# Side-chain substitutions in a minibinder against a thioredoxin-like protein

The target is a thioredoxin-like fold domain-containing protein from Eubacteriales.

Target sequence: MALFGFGKKKEESCGCTCSASAQCGCSCGSSSEQALVAVLGSGCKNCHTLWENMKQAAQELGLSEPVAYITDMEQIARSGVMSLPAVLVDGRVVSSGRVLSPADAAALLKKELG

Starting binder sequence: DEIRELIDEADRRGPEAFREILAELARRADDDRARSAARSAARLFDREGGTEDAHRKLVRLMRNYLL

This is the structural model for those sequences.
């Protein structure tokens, strides 16, 4: 019952609402819900490589949406992912525990967004 | 490595020792990422009520996150 309420307003700092920042706040305030594609990682080399490859793949497919990079352990735990790096598309785990090449990333996004 | 040893010990000793080992990891780690992860895990563990399920999930996540 209280599990969905678990996502308390951790961002009272409200960086999402700054004015020139209204643009920057979009990503922050709409992390997993509005980020169409997100990479979950610990910040290691493999995780950063996956993020770069996902960005390249998104650009090749003509996506204007930025690819989110999430390193916060609490957000990762909420996603239910146990292996890193991982890729979320539309809130769903589509890959975990592997680093996708740009070609694999493009194929994955094409399949999921298709 | 010390982080690996602490995580392995946390897995072995079960939920009763988990909080203490996380506190030690948060105190001793030289890596800011490891300290932050240990603090986050402790908060999540307490929030979940310190159950065996929470312990198992967090040990596995910590291992994959830091190692």
């Amino acid at each position: 019952m209280a599990l969905f309420g678990f996502g308390k307003k951790k961002e009272e700092s409200c960086g999402c609402t700054c004015s020139a920042s209204a643009q920057c706040g979009c990503s922050c305030g709409s992390s997993s819900e509005q980020a169409l594609v997100a990479v979950l990682g610990s910040g290691c080399k493999n995780c950063h490589t996956l993020w770069e490859n996902m960005k390249q793949a998104a650009q090749e497919l003509g996506l204007s949406e930025p690819v989110a990079y999430i390193t916060d352990m609490e957000q990762i735990a909420r996603s239910g992912v146990m292996s890193l790096p991982a890729v979320l598309v539309d809130g769903r785990v589509v890959s975990s525990g592997r680093v996708l090449s740009p070609a694999d990333a493009a194929a994955l996004l094409k399949k999921e967004l298709g | 490595d010390e982080i690996r040893e602490l995580i392995d010990e946390a897995d072995r000793r079960g939920p009763e020792a988990f909080r203490e080992i996380l506190a030690e990891l948060a105190r001793r780690a030289d890596d800011d990422r490891a300290r932050s992860a240990a603090r986050s895990a402790a908060r999540l563990f307490d929030r979940e009520g310190g159950t065996e399920d929470a312990h198992r999930k967090l040990v596995r996540l910590m291992r994959n996150y830091l190692l």

All structures and binding effects described here are predicted by computation, not measured.

## Trial 1: R33L and L44N

R33L and L44N together are expected to leave the complex about as stable as before. Binder position 33 gives up its hydrogen bond to the backbone of target S42, and binder N64 its bond to that of M82. In possible compensation, position 44 shifts from target E74 to A77, and binder S40 settles against M73 and E74. The starting binder remains the working design.

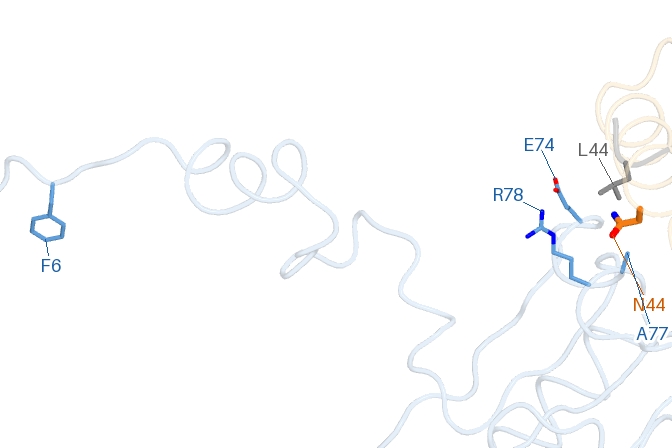
L44N, with the old side chain gray, the new one orange, and target F6, E74, A77 and R78 blue. Only one of the repeated predictions is pictured each time, with dashes for its possible hydrogen bonds; a bond that most other predictions lack is treated as absent in the text.

## Trial 2: A41F, K57R, N64R and Y65I

Following A41F, K57R, N64R and Y65I, the binder is predicted to bind far less tightly, and the set is discarded. No reliable complex emerges. Binder Y65 had rested against target S42, M73, I76 and L84 and hydrogen-bonded to the T71 backbone. Isoleucine has neither ring nor hydroxyl, making it a plausible cause, though any of the four substitutions could contribute.

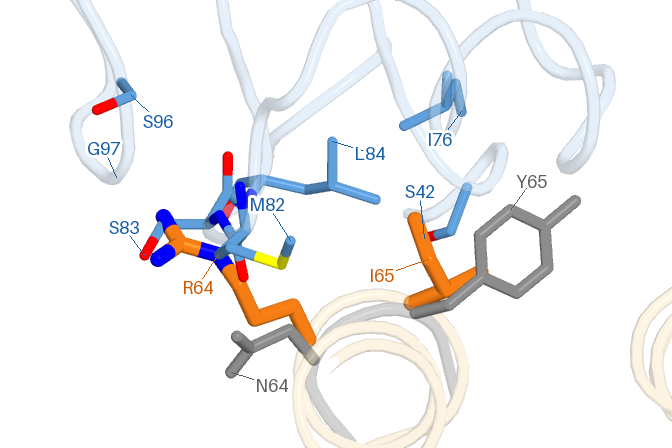
Y65I and N64R near target S42, I76, M82, S83 and L84.

## Trial 3: A37Q, S40D and L58N

With A37Q, S40D and L58N, modelled binding is much looser, and none is kept. The binder's placement becomes uncertain. Its small A37 and S40 had only grazed target M73, with S40 also near E74. Glutamine may crowd this space, while aspartate probably repels the glutamate.

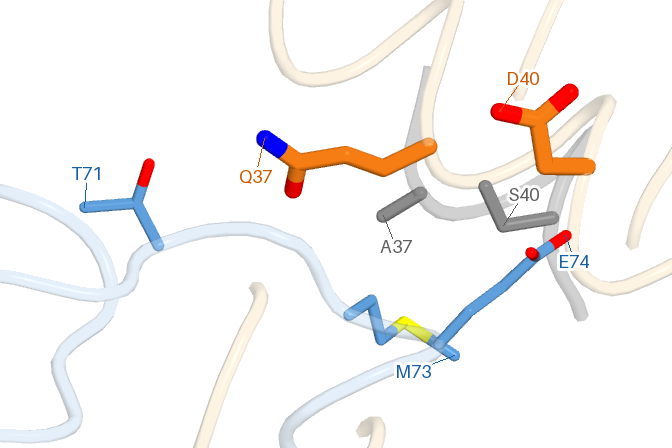
A37Q and S40D beside target T71, M73 and E74.

## Trial 4: L44V and K57F

Swapping in L44V and K57F gives a stronger predicted binder. Where binder K57 lay against target M82 alone, the phenyl ring spreads across A77, G80, V81 and M82. Binder V44 keeps the contact with target E74 and adds A77. Broader nonpolar coverage may explain the gain, and both substitutions enter the working design.

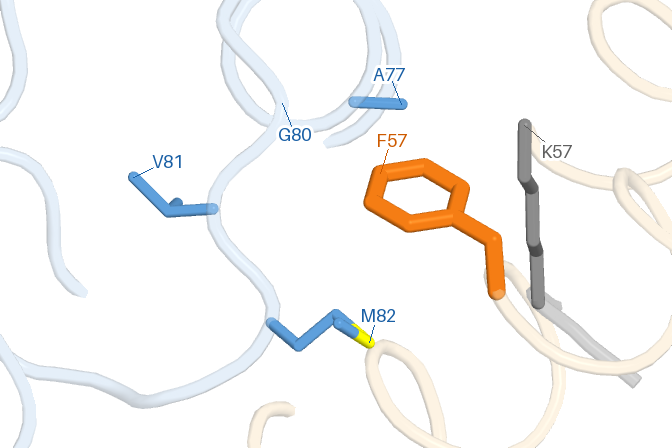
K57F with target A77, G80, V81 and M82.

## Trial 5: R33Y, A37M and L58I

R33Y, A37M and L58I are expected to weaken the complex greatly and are dropped. Without a dependable bound structure, the cause is conjectural. The binder loses the arginine that bonded to the backbone of target S42, and a long methionine may not fit where A37 skimmed target M73.

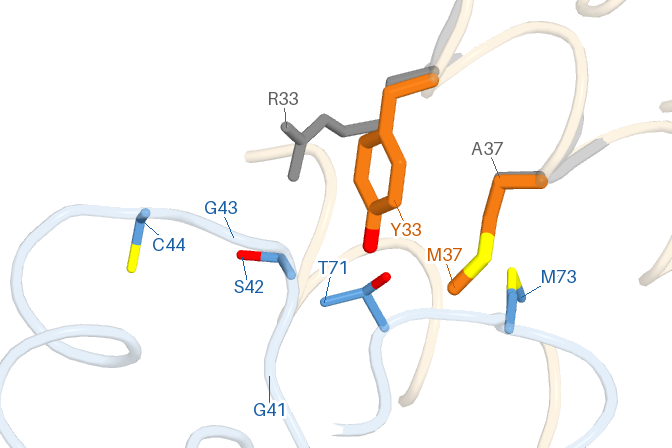
R33Y and A37M near target G41, S42, T71 and M73.

## Trial 6: R47K and L61S

After R47K and L61S, predicted affinity falls steeply, so the working design stands. The variant finds no convincing position on the target. Binder L61 had nestled among target M73, I76, A77 and M82, a nonpolar patch that small, polar serine would cover poorly. Lysine may also fail to reproduce the salt bridge from binder R47 to target E74.

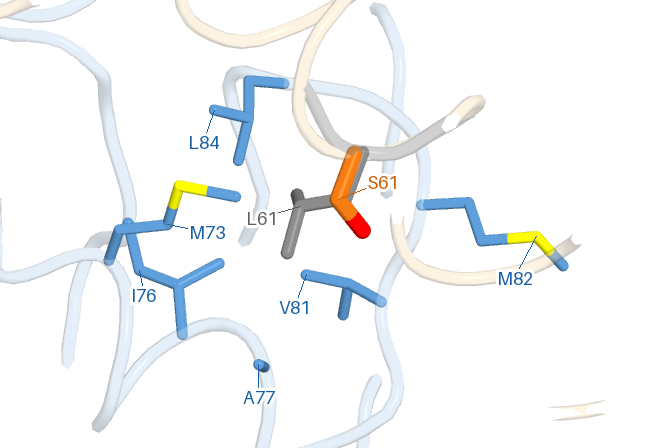
L61S among target M73, I76, A77, V81, M82 and L84.

## Trial 7: S40R, R47Q and Y65I

For S40R, R47Q and Y65I, the computed result is far looser binding, and all are set aside. The bound geometry is unresolved, but each is suspect. Arginine adds bulk close to target E74, glutamine cannot form a salt bridge with it, and isoleucine again removes the tyrosine's bond to the backbone of target T71.

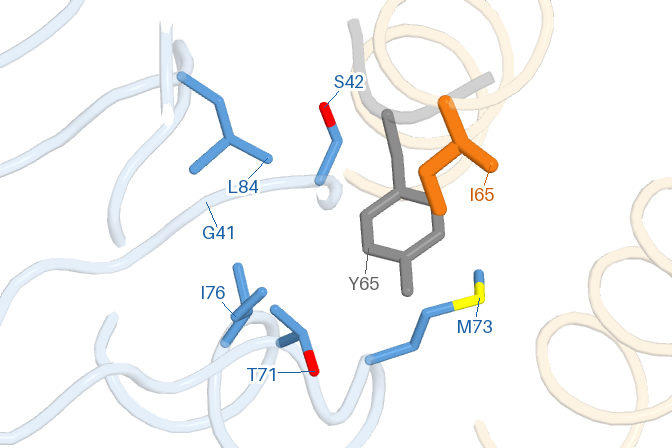
Y65I with target S42, T71, M73, I76 and L84.

## Trial 8: D46E and F57R

Introducing D46E and F57R makes a stronger binder in the prediction. Binder R57 still lies along target G80, V81 and M82, and adds hydrogen bonds to the backbones of A77 and V81. Arginine suits such a helix end, where carbonyl oxygens are often exposed.

Binder E46 makes no lasting target contact, so R57 is the likelier contributor, and its presence in trial 2 was probably not the problem. The gain comes despite the loss of binder R47's salt bridge to target E74 and binder N64's bond to M82. Both substitutions are carried forward.

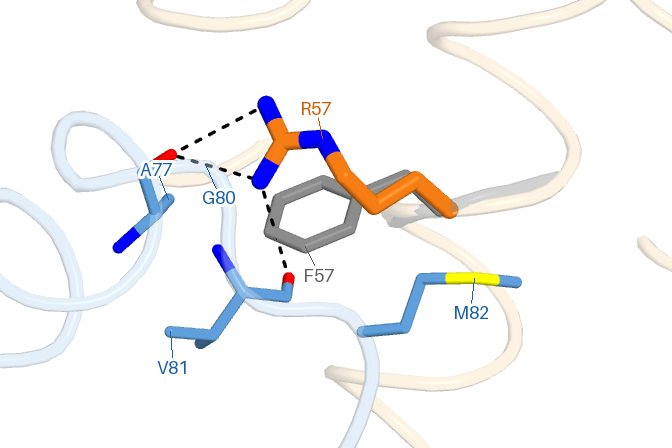
F57R beside target A77, G80, V81 and M82.

## Trial 9: R33Y and S40W

R33Y and S40W are predicted to destabilize the complex severely, and neither is adopted. No trustworthy arrangement is found. Binder S40 already sits against target M73 and E74, so tryptophan probably lacks room, although R33Y may share the blame.

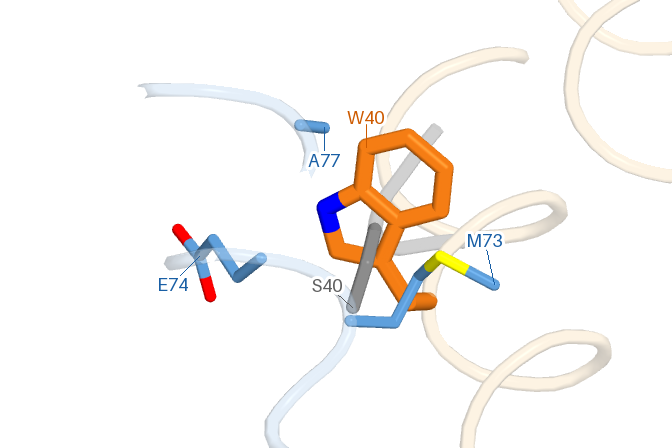
S40W with target M73, E74 and A77.

## Trial 10: R33H and R60N

Following R33H and R60N, the binder is expected to hold about as tightly as the working design, which stays unchanged. Binder H33 only brushes target S42, losing the hydrogen bond, while N60 trades packing against target M82 for a bond to its backbone. The effects may cancel, or both may be small.

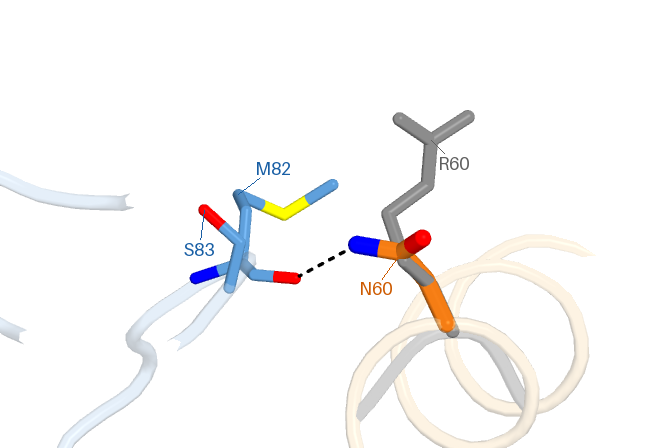
R60N next to target M82 and S83.

## Trial 11: S40E and R47Q

With S40E and R47Q, modelled binding is looser, and the pair is rejected. Binder Q47 removes a positive charge near target R78, but also most of the packing against it. Binder E40 still contacts target M73 and E74, placing two carboxylates close together, which may outweigh any relief at R78.

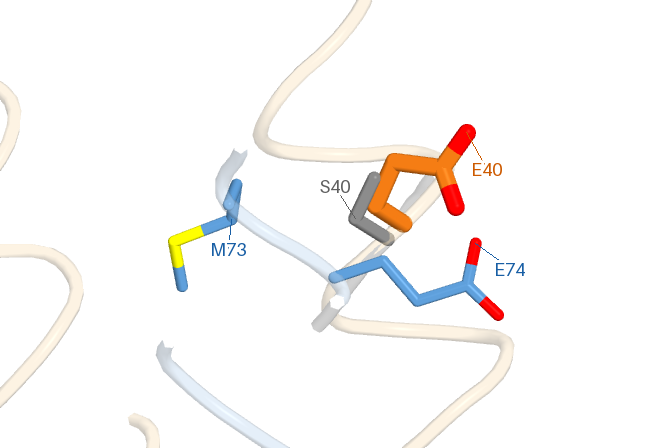
S40E beside target M73 and E74.

## Trial 12: R43H and R57Y

Swapping in R43H and R57Y leaves a weaker predicted binder, so both arginines stay. Binder H43 scarcely reaches target E74, and the salt bridge disappears. Y57 covers target A77, G80, V81 and M82 and bonds to the V81 backbone, but no longer to that of A77. Either polar loss could account for the decline.

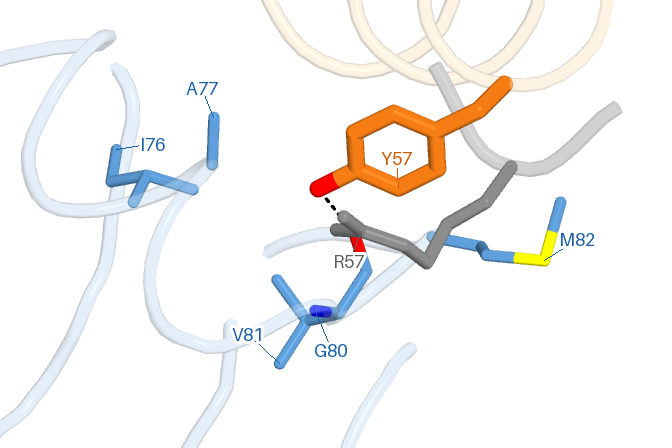
R57Y with target I76, A77, G80, V81 and M82.

## Trial 13: S40A, D53E, N64Q and L67Q

S40A, D53E, N64Q and L67Q are expected to strengthen the complex, and all join the working design. Binder N64 had only glancing contacts. Glutamine, one methylene longer, rests on target S83 and hydrogen-bonds to it and to the L84 backbone. Binder A40 preserves the packing against target M73 and E74, while E53 and Q67 make no persistent contact.

The added reach at position 64 is the most visible explanation, though it is not tested alone. Meanwhile, binder L61 loses contact with target M73, I76 and A77.

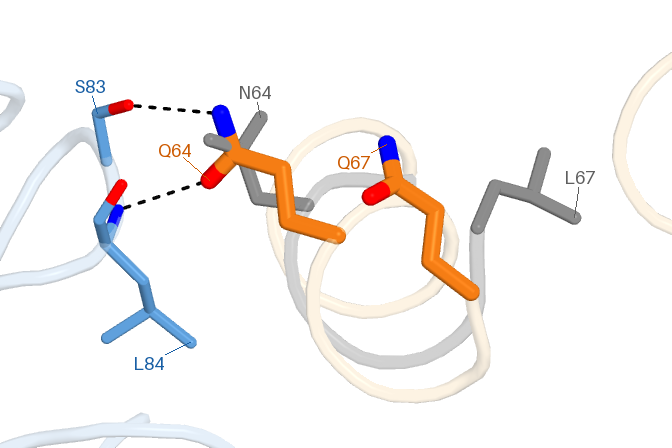
N64Q and L67Q, shown with target S83 and L84.

## Trial 14: A40M and R43N

After A40M and R43N, the binder is predicted to bind much less tightly, and neither is retained. Short, neutral N43 loses the salt bridge to target E74, echoing trial 12. Binder M40 touches the same target residues as alanine, M73 and E74, so its bulk gains no new partner and may strain the fit.

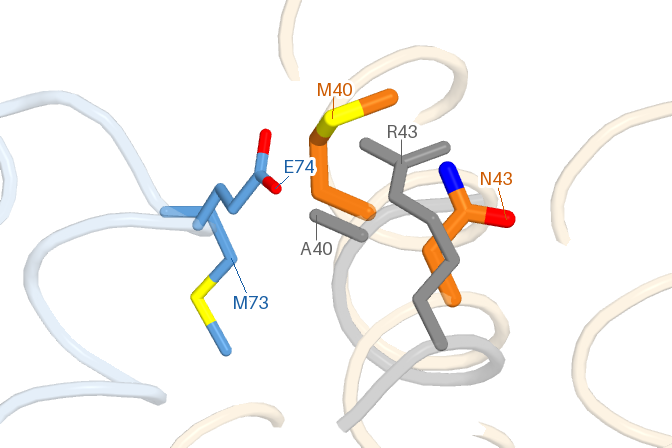
A40M and R43N near target M73 and E74.

## Trial 15: D1S, L6I and D32E

For D1S, L6I and D32E, computed binding is far tighter, and all three pass into the working design. None of these binder positions has a stable target contact before or after. Binder R43 gains packing against target E74, but the contacts do not explain so large an effect. A change in the binder's own fold or stability is possible.

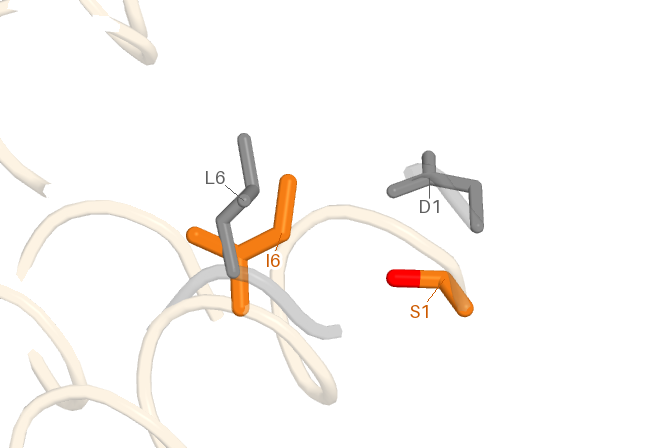
D1S and L6I, with no target residue close enough to draw.

## Trial 16: A37L, E48Q and R60H

Introducing A37L, E48Q and R60H yields a much weaker predicted binder, and the working design is kept. Binder H60 touches target M82 without arginine's backbone hydrogen bond, and binder R57 loses its bonds to A77 and V81. Q48 remains peripheral. L37 still meets target M73, but its size may displace the binder enough to disturb those bonds.

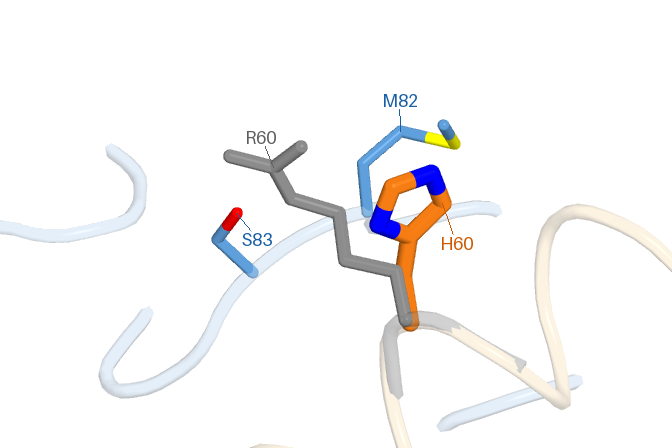
R60H beside target M82 and S83.

## Trial 17: V44M and R60K

V44M and R60K are expected to weaken the complex and are not taken up. Binder M44 extends its contact from target A77 to R78, but binder R43 loses packing against E74, and R57 against V81. K60 retains the positive charge yet forfeits the bond to the backbone of target M82. Since N60 made that bond and was tolerated, hydrogen bonding may matter more here than charge.

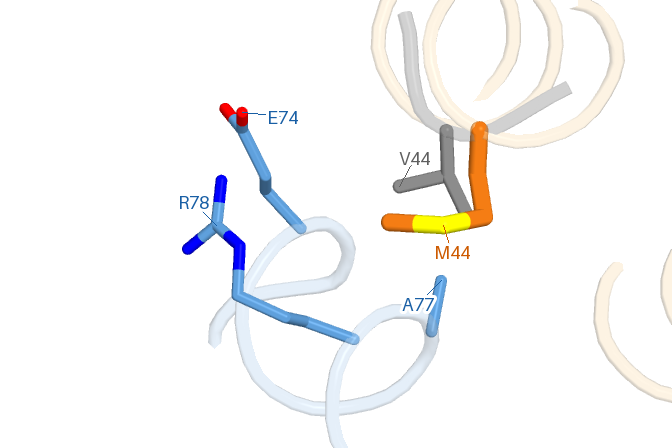
V44M with target E74, A77 and R78.

## The final design

The best design is that of trial 15, predicted to bind far more strongly than the starting binder. It carries D1S, L6I, D32E, S40A, L44V, D46E, D53E, K57R, N64Q and L67Q.

Final sequence: SEIREIIDEADRRGPEAFREILAELARRADDERARSAARAAARVFEREGGTEEAHRRLVRLMRQYLQ

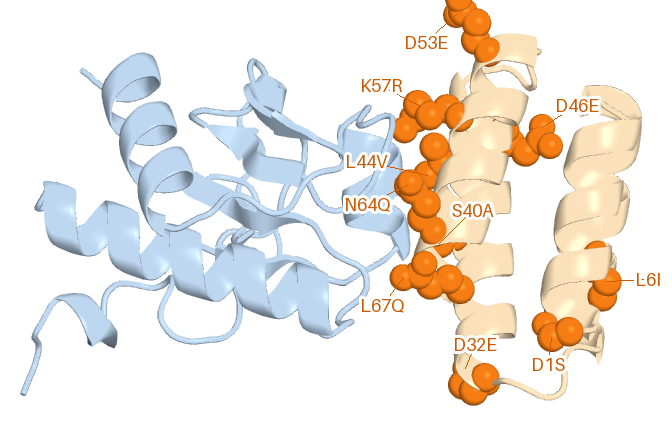
The whole final complex, with the target pale blue, the binder pale orange, and side chains that differ from the start as orange spheres.

## What this target wants from a binder

The predictions favor an interface carried by the binder's third and fourth helices. Because substitutions came in groups, individual preferences are inferences.

On the third helix, they favor small residues at positions 37 and 40, against target M73 and E74, with arginine at 43 for the E74 salt bridge and compact valine at 44 against A77. Position 33 appears to tolerate leucine or histidine, although both tyrosine variants fare badly. Every variant replacing binder R47 also loses ground.

On the fourth helix, they favor side chains that hydrogen-bond to the target's backbone: binder R57 to A77 and V81, R60 to M82, Q64 to L84, and Y65 to T71. Binder L61, M62 and the Y65 ring supply nonpolar packing around these bonds.

The predictions argue against bulk at binder positions 37 and 40, negative charge at 40, shorter neutral residues at 43, histidine or lysine at 60, a small polar residue at 61, and loss of the tyrosine at 65. They also favor attention to positions outside the interface, where substitutions can greatly change computed binding.